Q: The target is a DUF3263 domain-containing protein from Mycobacteriales, or possibly one domain of it: MTIETPHRLQTGHDQISSSQTASVASHQDLIAYALRWIDHGGGPAAEIYTRFSMTAQEYFTALATHLESDPPSHVHPSVVDRMKGVARKRLWLVS

The starting binder is an antibody Fv: VH: QVQLQESGPGLVAPSQSLSITCTVSGFSLTTYGVNWVRQPPGKGLEWLGMINFKGRTLYNSALKSRLSISKDNSKSQVFLKMNSLHTDDTARYYCARIRDTDMDYWGQGTTLTVSS VL: DIVLTQSPASLSASVGETVTITCRASGNIYGYLAWYQQKQGKSPQLLVYYASSLEDGVPSRFSGSGSGTQYSLKINSLQPDDFGSYYCQHSFDEPLTFGGGTKLEIK

Backbone model:
């Protein structure tokens, strides 16, 4: 069994596509990314920067703010709480 | 195909400024970011900073006060500027394309010697 | 800052041997680690990304593994072309630091 990553699934499939998604990120895009990386520390700062043009601090602040004010209705509340926990931990690391 | 090539002054006196140009081809700077990395003679690699597709920059905090990275998308060029040079800044300087998190293509590097 | 400590700093090995180089992180980097090879006089080249994914064109005798704070690069059946220096780099948090490198010499 290989170590699987969301990036490996994408890079094996389309490396250029990953870089070509350089549009302005919506709140849905930020949440989708957080769900994908929830068990992987919330995602690497380098990819957050090259994909969303946000620092880790900016991204996790925006994520935490959105989860508090308008949590996604299609996501179980316990998963939302886990995403908030990841964001809080990452914000401690950059503080 | 994808290529990066650094060009710089080669030899510079201490306290002067460095300007290195990375000219890229085979990809767009509006799609990919670029890292700058240096290597002093006989030593390891040191990350200097990056510029992303939007032109935002991140810098190595130890060097941040002396570094500036910028680009011109229409000329396919990325620029590294470093002020107040020391002899310790003697190194080979590389630019490299960032694919998400990793540097999949590197330039050949250009050597900077800081000497009086 | 996350510090990457590579070991050994240098090693000598014979053609056909299997070698393992390690990279230890001062904090969890969740597999966000790459390996680069630098042959003497040349630019670095990407070998492995996200700890274990092999870059296209890299021979299958190279493999990466690890998680958390401990990562390894293994080279099976060492070839003369494999000598040079090897660097790990993480991408989890700023700054994006490199390990100190491992110099591999062919005996």
């Amino acid at each position: 069994m290989t170590i699987e990553t969301p990036h490996r699934l994408q890079t094996g499939h389309d490396q250029i596509s990953s870089s070509q998604t350089a549009s302005v990120a919506s709140h849905q895009d930020l949440i989708a990314y957080a769900l994908r990386w929830i068990d992987h520390g919330g995602g690497p700062a380098a990819e957050i920067y090259t994909r969303f043009s946000m620092t880790a601090q900016e991204y996790f602040t925006a994520l935490a703010t959105h989860l508090e004010s308008d949590p996604p209705s299609h996501v179980h509340p316990s998963v939302v709480d886990r995403m908030k926990g990841v964001a809080r931990k990452r914000l401690w690391l950059v503080s | 195909q994808v290529q990066l090539q650094e060009s710089g002054p080669g030899l510079v006196a201490p306290s002067q400024s460095l300007s290195i140009t990375c000219t890229v081809s085979g990809f767009s700077l509006t799609t990919y970011g670029v890292n700058w990395v240096r290597q002093p003679p006989g030593k390891g690699l040191e990350w200097l900073g990056m510029i992303n597709f939007k032109g935002r920059t991140l810098y190595n905090s130890a060097l941040k006060s002396r570094l500036s990275i910028s680009k011109d998308n229409s000329k396919s060029q990325v620029f590294l500027k470093m002020n107040s040079l020391h002899t310790d800044d003697t190194a080979r300087y590389y630019c490299a394309r960032i694919r998400d998190t990793d540097m999949d293509y590197w330039g050949q590097g250009t050597t900077l010697t800081v000497s009086s | 800052d996350i510090v990457l400590t590579q070991s050994p700093a240098s090693l000598s090995a014979s053609v056909g041997e299997t070698v393992t180089i390690t990279c230890r992180a001062s904090g969890n980097i969740y597999g966000y680690l790459a390996w680069y090879q630098q042959k003497q006089g040349k630019s670095p080249q990407l070998l492995v990304y996200y700890a274990s994914s092999l870059e296209d064109g890299v021979p299958s005798r190279f493999s990466g593994s690890g998680s958390g704070t401990q990562y390894s690069l293994k080279i099976n059946s060492l070839q003369p072309d494999d000598f040079g220096s090897y660097y790990c780099q993480h991408s989890f948090d700023e700054p994006l630091t490199f390990g100190g490198g491992t110099k591999l010499e062919i005996k």

Where do they meet?

A: CDR-H2 gathers around the target's helical Tyr49 and Thr50 and loop residue Ser53, while CDR-H3 covers Pro44 to Thr50. The light chain meets the His40–Pro44 loop, Ala45, Ala46 and Arg90. Binder residues carry H: or L:, target residues have no prefix, and numbering is sequential along each chain. All structures and outcomes here are model predictions, unverified by measurement.

Q: How would you describe the impact of H:F53Y on binding?

A: Negative, the model predicts. In CDR-H2, H:Phe53 packs against Thr50, Arg51 and Ser53, whereas tyrosine only grazes the first two. The added hydroxyl may be hard to accommodate there. The starting design remains the parent, the best so far, on which each variant is built.

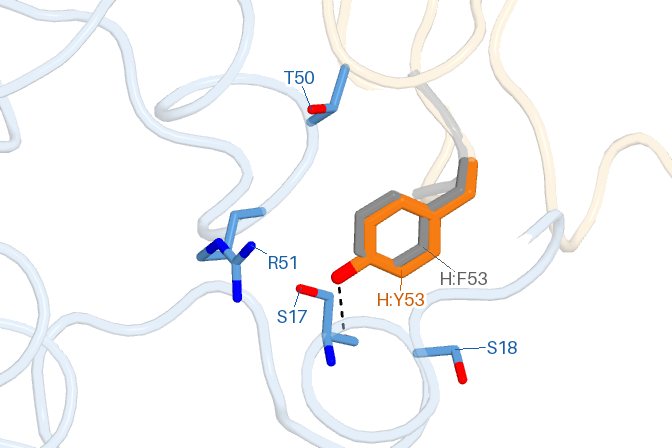
H:F53Y near Ser17, Ser18, Thr50 and Arg51, with the old side chain gray, the new one orange and target residues blue. In every panel, a dashed line is a polar contact in that particular model; the text follows the consensus of the predictions, so the two can differ.

Q: Is binding impaired by H:T30L/H:T31M/L:Y32Q?

A: No, it is predicted to be preserved, and the parent stays. The two CDR-H1 positions make almost no contact before or after. In CDR-L1, glutamine keeps L:Tyr32's hydrogen bond to the His40 backbone and its packing on Pro44, which may be why the ring can be spared.

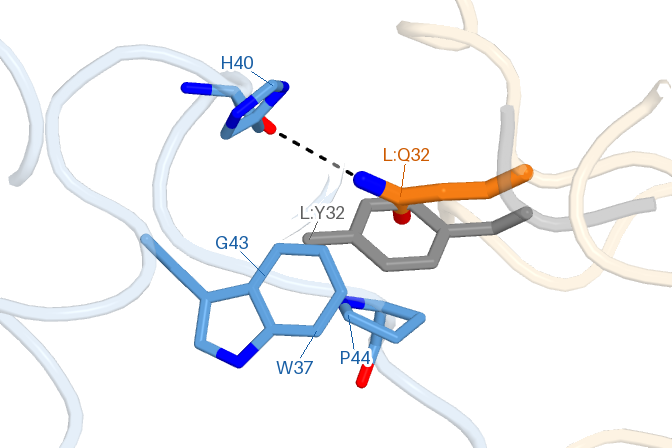
L:Y32Q with Trp37, His40, Gly43 and Pro44.

Q: Assuming L:Y32L/L:S91M were built, would it beat the parent?

A: Probably not; it is predicted to fall far short, with no reliable placement on the target. Leucine cannot supply the hydrogen bond to His40. In CDR-L3, L:Ser91 pairs backbone to backbone with Ala45 and Ala46, which methionine might disturb. Either edit could be responsible.

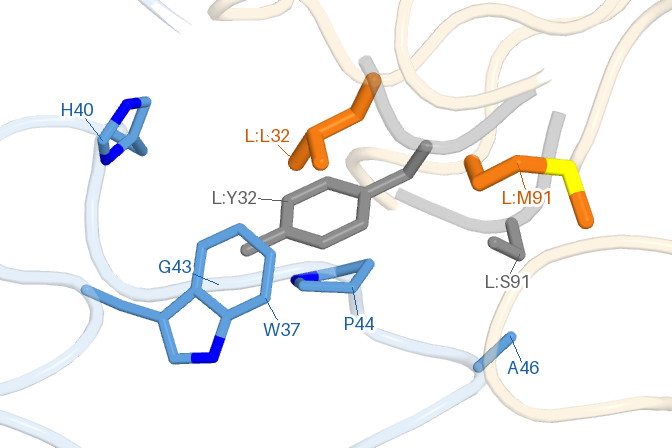
L:Y32L/L:S91M with Trp37, His40, Pro44 and Ala46.

Q: Is the interaction likely to be reinforced by H:R56V/L:F92Q?

A: No, likely badly undermined, and the model settles on no arrangement. H:Arg56 in CDR-H2 packs on Tyr49, hydrogen-bonds to the Ser53 backbone and forms a salt bridge with Glu58. L:Phe92 in CDR-L3 lies against Gly41, Arg90 and Leu93. Losing both the charge and the ring plausibly loosens both ends of the site.

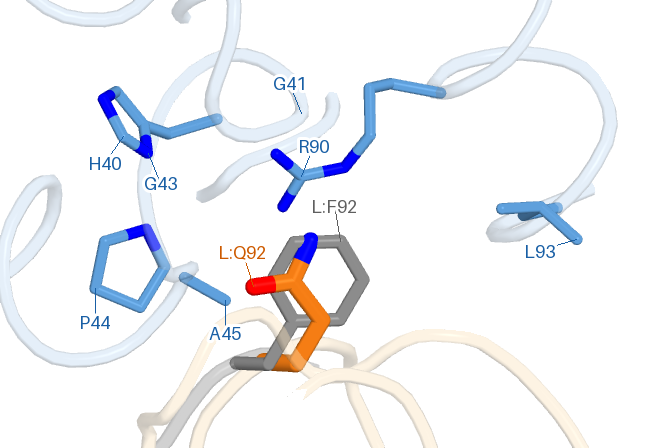
L:F92Q with Gly41, Ala45, Arg90 and Leu93.

Q: Is binding diminished in the H:R56N/H:L58I/L:Y32F variant?

A: Yes, diminished in the prediction. H:Asn56 still touches Tyr49 and Ser53 but cannot form the Glu58 salt bridge. L:Phe32 packs broadly, yet lacks the hydroxyl that bonds to His40. H:Ile58 rests on Tyr49 as leucine does, so the lost polar contacts are the likelier cause.

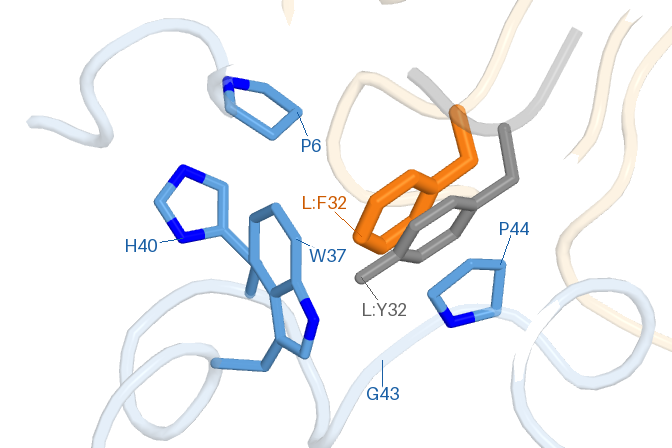
L:Y32F with Trp37, His40, Gly43 and Pro44.

Q: What impact does H:M50F/H:L58P have on binding?

A: Strongly negative, most likely; no dependable complex emerges. Both original CDR-H2 side chains pack against Tyr49. A rigid ring may crowd that tyrosine, and proline may distort the binder's strand.

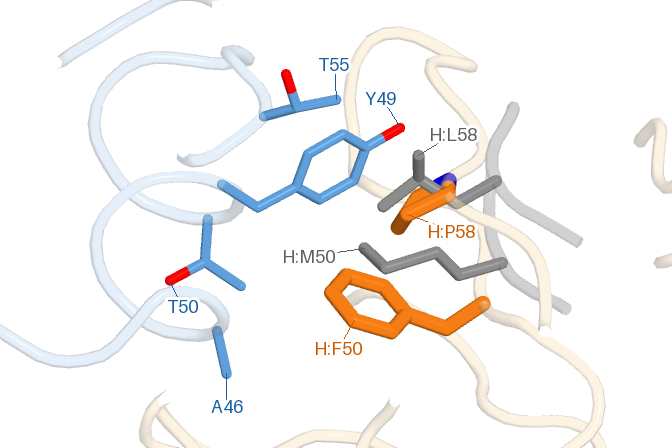
H:M50F/H:L58P with Ala46, Tyr49, Thr50 and Thr55.

Q: Does H:R56K/L:S52V impair binding?

A: Yes, the model expects so. The binder shifts, and H:Lys56 merely brushes Trp92, giving up arginine's contacts with Tyr49, Ser53 and Glu58. In CDR-L2, valine reaches Trp37 and His40 where serine has no steady partner. Positive charge alone may not replace arginine's branched hydrogen-bonding group, though either edit could drive the shift.

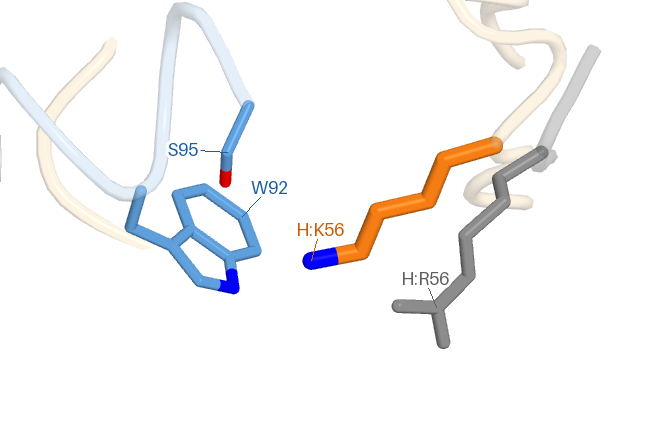
H:R56K with Trp92 and Ser95.

Q: If L:D93G were built, would it beat the parent?

A: Most likely, yes, so it becomes the parent. L:Asp93 in CDR-L3 forms a salt bridge with Arg90, while glycine only skims Ala45. Neighboring L:Glu94 now packs on Ala45, and L:Leu96 loses its packing on Ala46. These contacts do not clearly explain the gain; perhaps glycine lets the loop settle more comfortably.

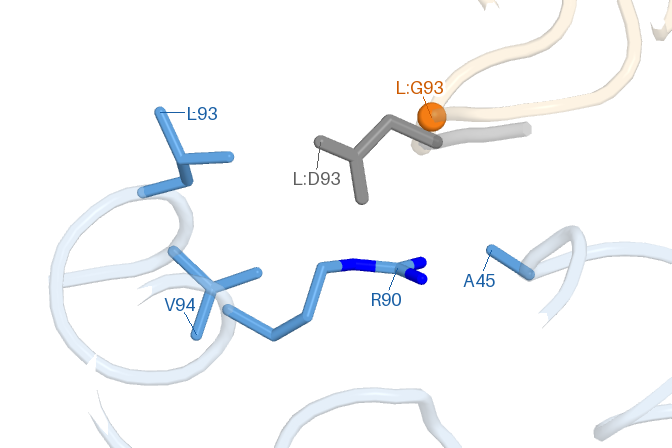
L:D93G with Ala45, Arg90, Leu93 and Val94.

Q: Is H:T57A/H:I98L likely to reinforce the interaction?

A: Yes, likely reinforced, and both edits join the parent. In CDR-H3, H:Leu98 packs on Tyr49 as well as Thr50, where isoleucine reaches only Thr50. Position H:57 loses its backbone hydrogen bond to Tyr49, but the backbones of H:Met50, H:Ile51 and H:Asn52 gain such bonds. The pair seems to seat Tyr49 better, though neither edit can be credited alone.

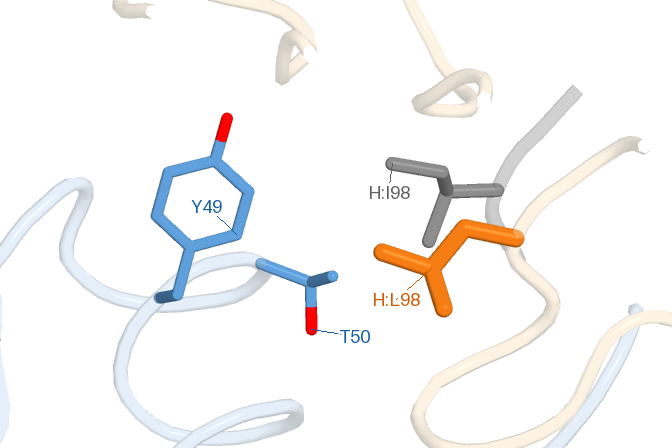
H:I98L with Tyr49 and Thr50.

Q: Does the H:T30K/L:Y32L/L:G93Y variant show diminished binding?

A: Yes, as modelled. H:Lys30 finds no steady partner, L:Leu32 adds Trp37 to tyrosine's Pro44 contact, and L:Tyr93 packs on Arg90 and Leu93 where glycine offers almost nothing. The binder shifts, however, so the added bulk may cost more in fit than it gains in contact.

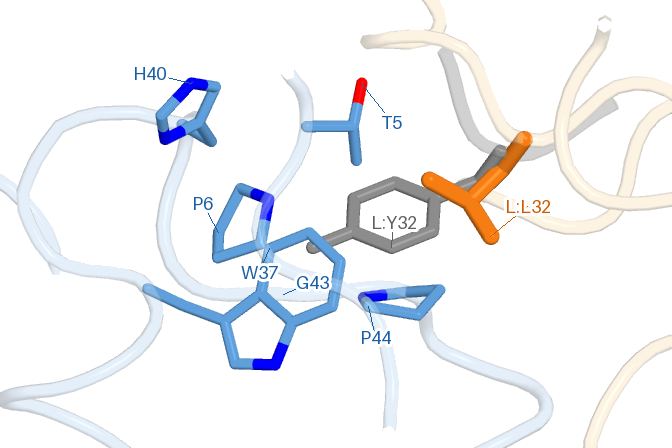
L:Y32L with Trp37, His40, Gly43 and Pro44.

Q: How would you describe the effect of L:Y30G/L:S91Y?

A: Negative, most likely. Glycine removes the CDR-L1 ring that covers His40 and Gly41. L:Tyr91 keeps serine's backbone bonds and adds packing on Pro44 and Ala46, but H:Thr101 loses Pro44 and L:Phe92 loses Gly41. The new ring may simply displace existing contacts while the target's loop loses cover.

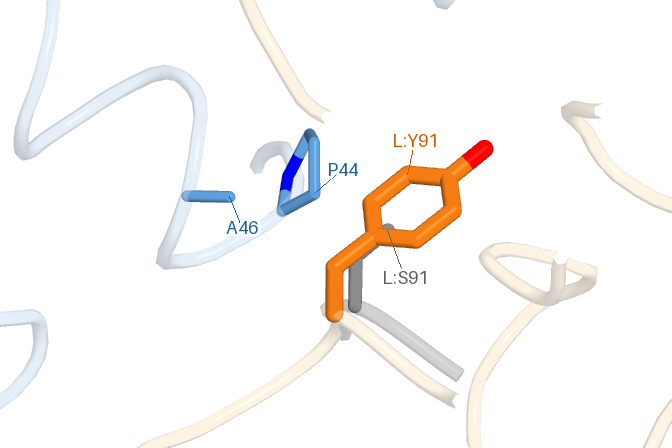
L:S91Y with Pro44 and Ala46.

Q: Is binding impaired by H:A57D/H:R99Y/L:Y49F?

A: Yes, it is predicted to be impaired. H:Asp57, like alanine, hardly touches the target's Tyr49. H:Tyr99 in CDR-H3 and framework residue L:Phe49 both pack on Arg8, which their predecessors touch little or not at all. The contacts leave this decline unexplained.

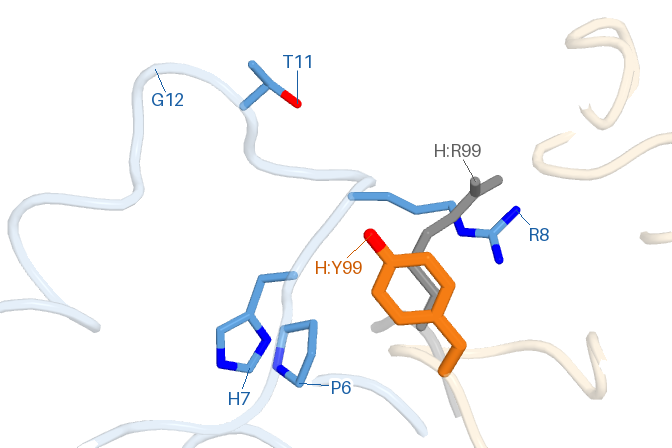
H:R99Y with Pro6, His7, Arg8 and Thr11.

Q: Assuming H:T31S/H:R56E/H:L98K were built, would it outdo the parent?

A: Probably not; it should fall far short, as the model cannot place it with confidence. H:Thr31 only grazes Ser17, so the other edits are likelier causes. Glutamate would put a negative charge where H:Arg56 pairs with Glu58, and lysine a positive one into H:Leu98's packing on Tyr49 and Thr50.

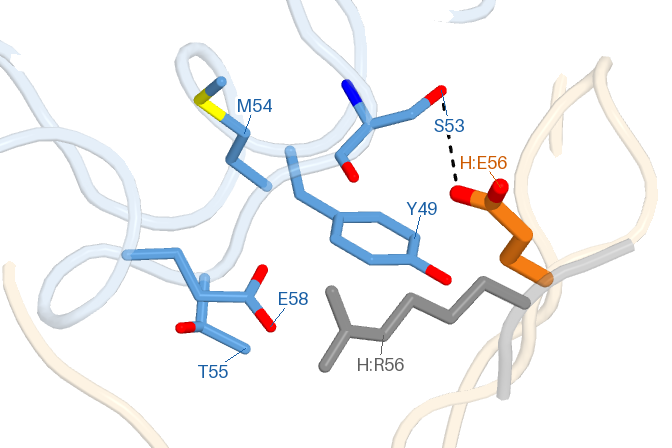
H:R56E with Tyr49, Ser53, Thr55 and Glu58.

Q: Would H:F53I/H:K54R/L:F92Y reinforce the interaction?

A: No, it is likely undermined. The binder shifts: position H:53 moves from Gln20 to Thr21 and Ala22, and H:Arg54 reaches Ala22 and Ser23 without lysine's packing on Ser53. H:Asn52 loses its bond to the Tyr49 backbone. L:Tyr92 keeps phenylalanine's contacts and adds a hydrogen bond to Gly41, so the looser CDR-H2 hold may be the cause.

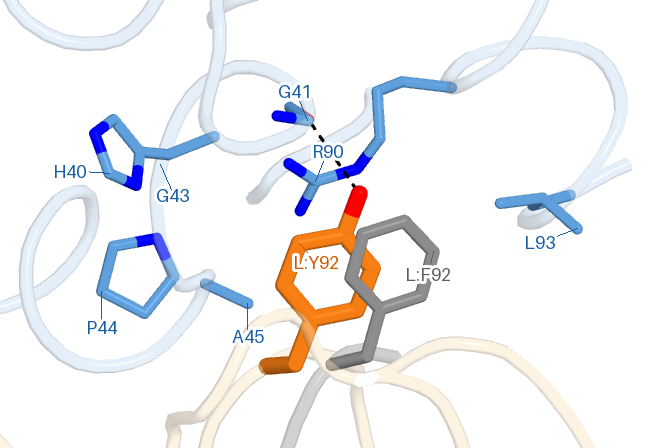
L:F92Y with Gly41, Gly43, Ala45 and Arg90.

Q: Is binding diminished with H:I51T/H:D100S/L:Y32R?

A: Yes, the prediction has it diminished. H:Thr51 keeps the backbone bond to Tyr49. In CDR-H3, H:Ser100 removes a like charge near Glu47 and bonds through its backbone to Thr50, while L:Arg32 adds Trp37 to the Pro44 contact. These changes look harmless or helpful, but the binder shifts, and the contacts give no clear reason for the loss.

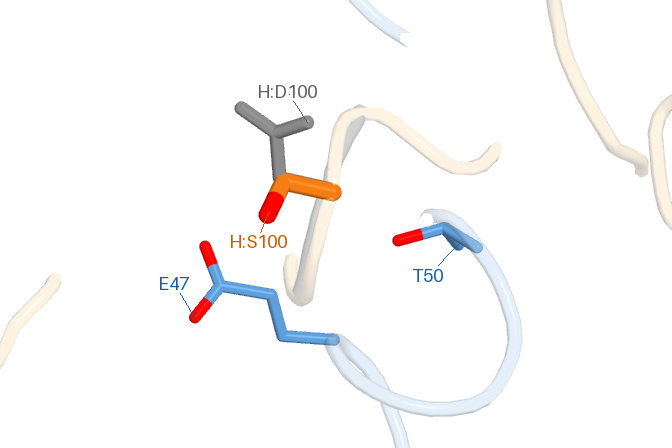
H:D100S with Glu47 and Thr50.

Q: What is the impact of H:T31S/H:T101S/L:E94I on binding?

A: Positive, by the prediction, and all three edits enter the parent. H:Ser31 loses a faint touch on Ser17. In CDR-H3, H:Ser101 keeps Pro44 but releases Ala46 and Glu47. L:Ile94 only skims Ala45, dropping glutamate's contacts with Thr55 and Ala56. The binder shifts: H:Phe53 regains Ser53, H:Arg56 packs on Tyr49 again, and the backbone bonding to Tyr49 passes from H:50–52 to H:Ala57. Any benefit appears to come from this reseating, and no single edit can claim it.

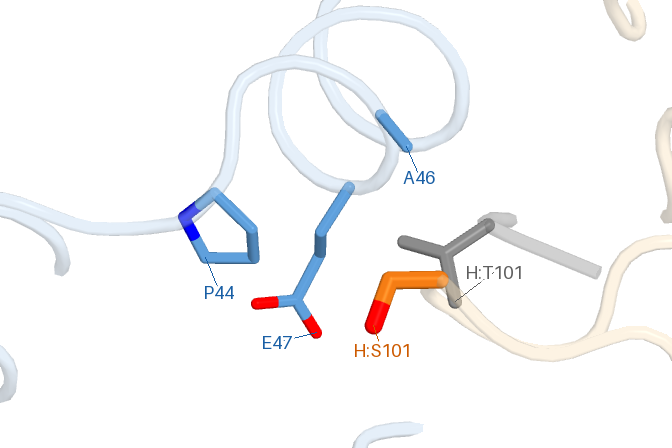
H:T101S with Pro44, Ala46 and Glu47.

Q: Does L:S91A/L:L96W impair binding?

A: Yes, severely in the model, which finds no trustworthy fit. L:Ser91 bonds to Ala45 and Ala46 through its backbone, which alanine could in principle do too. L:Leu96, also in CDR-L3, just reaches Ala46, so tryptophan may crowd the helix there, though its effect is not isolated.

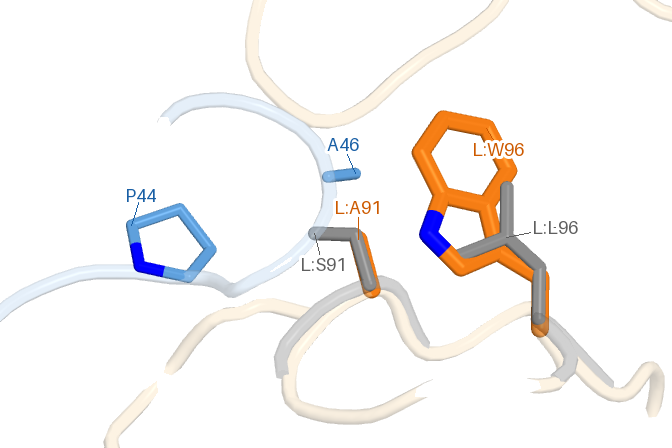
L:S91A/L:L96W with Pro44 and Ala46.

Q: If H:T30L were built, would it beat the parent?

A: Probably not; they are predicted to be about even, so the parent stays. Threonine has no steady contact and leucine only brushes Ser18. L:Tyr50 loses a hydrogen bond to His40, without evident cost. This CDR-H1 position seems too peripheral to matter much.

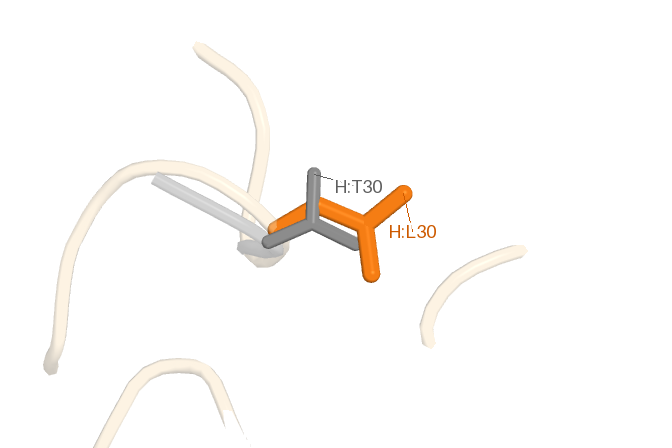
H:T30L, with no target residue close enough to be drawn.

Q: Which design comes out best overall?

A: The one carrying H:T31S/H:T57A/H:I98L/H:T101S/L:D93G/L:E94I. It is predicted to bind far better than the start, with a confidently modelled interface. Its sequence is: VH: QVQLQESGPGLVAPSQSLSITCTVSGFSLTSYGVNWVRQPPGKGLEWLGMINFKGRALYNSALKSRLSISKDNSKSQVFLKMNSLHTDDTARYYCARLRDSDMDYWGQGTTLTVSS VL: DIVLTQSPASLSASVGETVTITCRASGNIYGYLAWYQQKQGKSPQLLVYYASSLEDGVPSRFSGSGSGTQYSLKINSLQPDDFGSYYCQHSFGIPLTFGGGTKLEIK

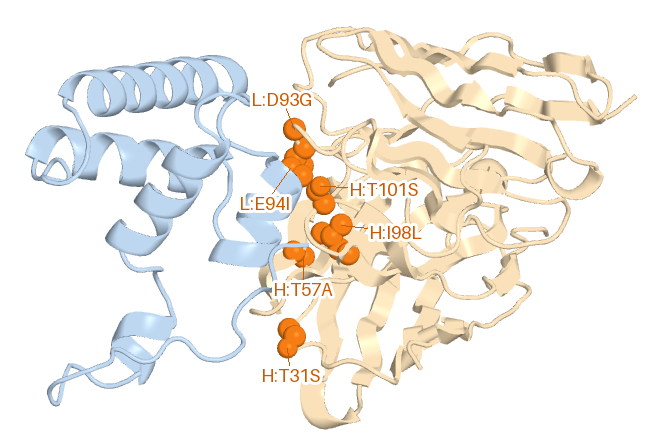
The final complex, with the target pale blue, the binder pale orange and side chains that differ from the start as orange spheres.

Q: What does this target want from a binder?

A: The predictions favor nonpolar packing around Tyr49 and Thr50, from H:Met50, H:Phe53, H:Leu58 and H:Leu98, backed by hydrogen bonds from H:Asn52. They favor arginine at H:56 to reach both Ser53 and Glu58; every variant replacing it fares worse, though each carries other edits.

On the light chain, they favor an aromatic at L:30 over His40 and Gly41, and tyrosine at L:32 to bond with the His40 backbone, with glutamine apparently tolerated. L:Ser91 and L:Phe92 supply backbone bonds to the Ala45–Ala46 stretch, helped by glycine at L:93 even at the price of a salt bridge. H:Ser101 and L:Ile94 are favored as part of a combination.

They argue against a hydroxyl on H:Phe53 and, less certainly, against bulk at L:91, L:93 or L:96, a ring at H:50, proline at H:58, and charge at H:98. Extra contacts alone are a poor guide here: preserving the fit around Ala45 and Tyr49 appears to matter more.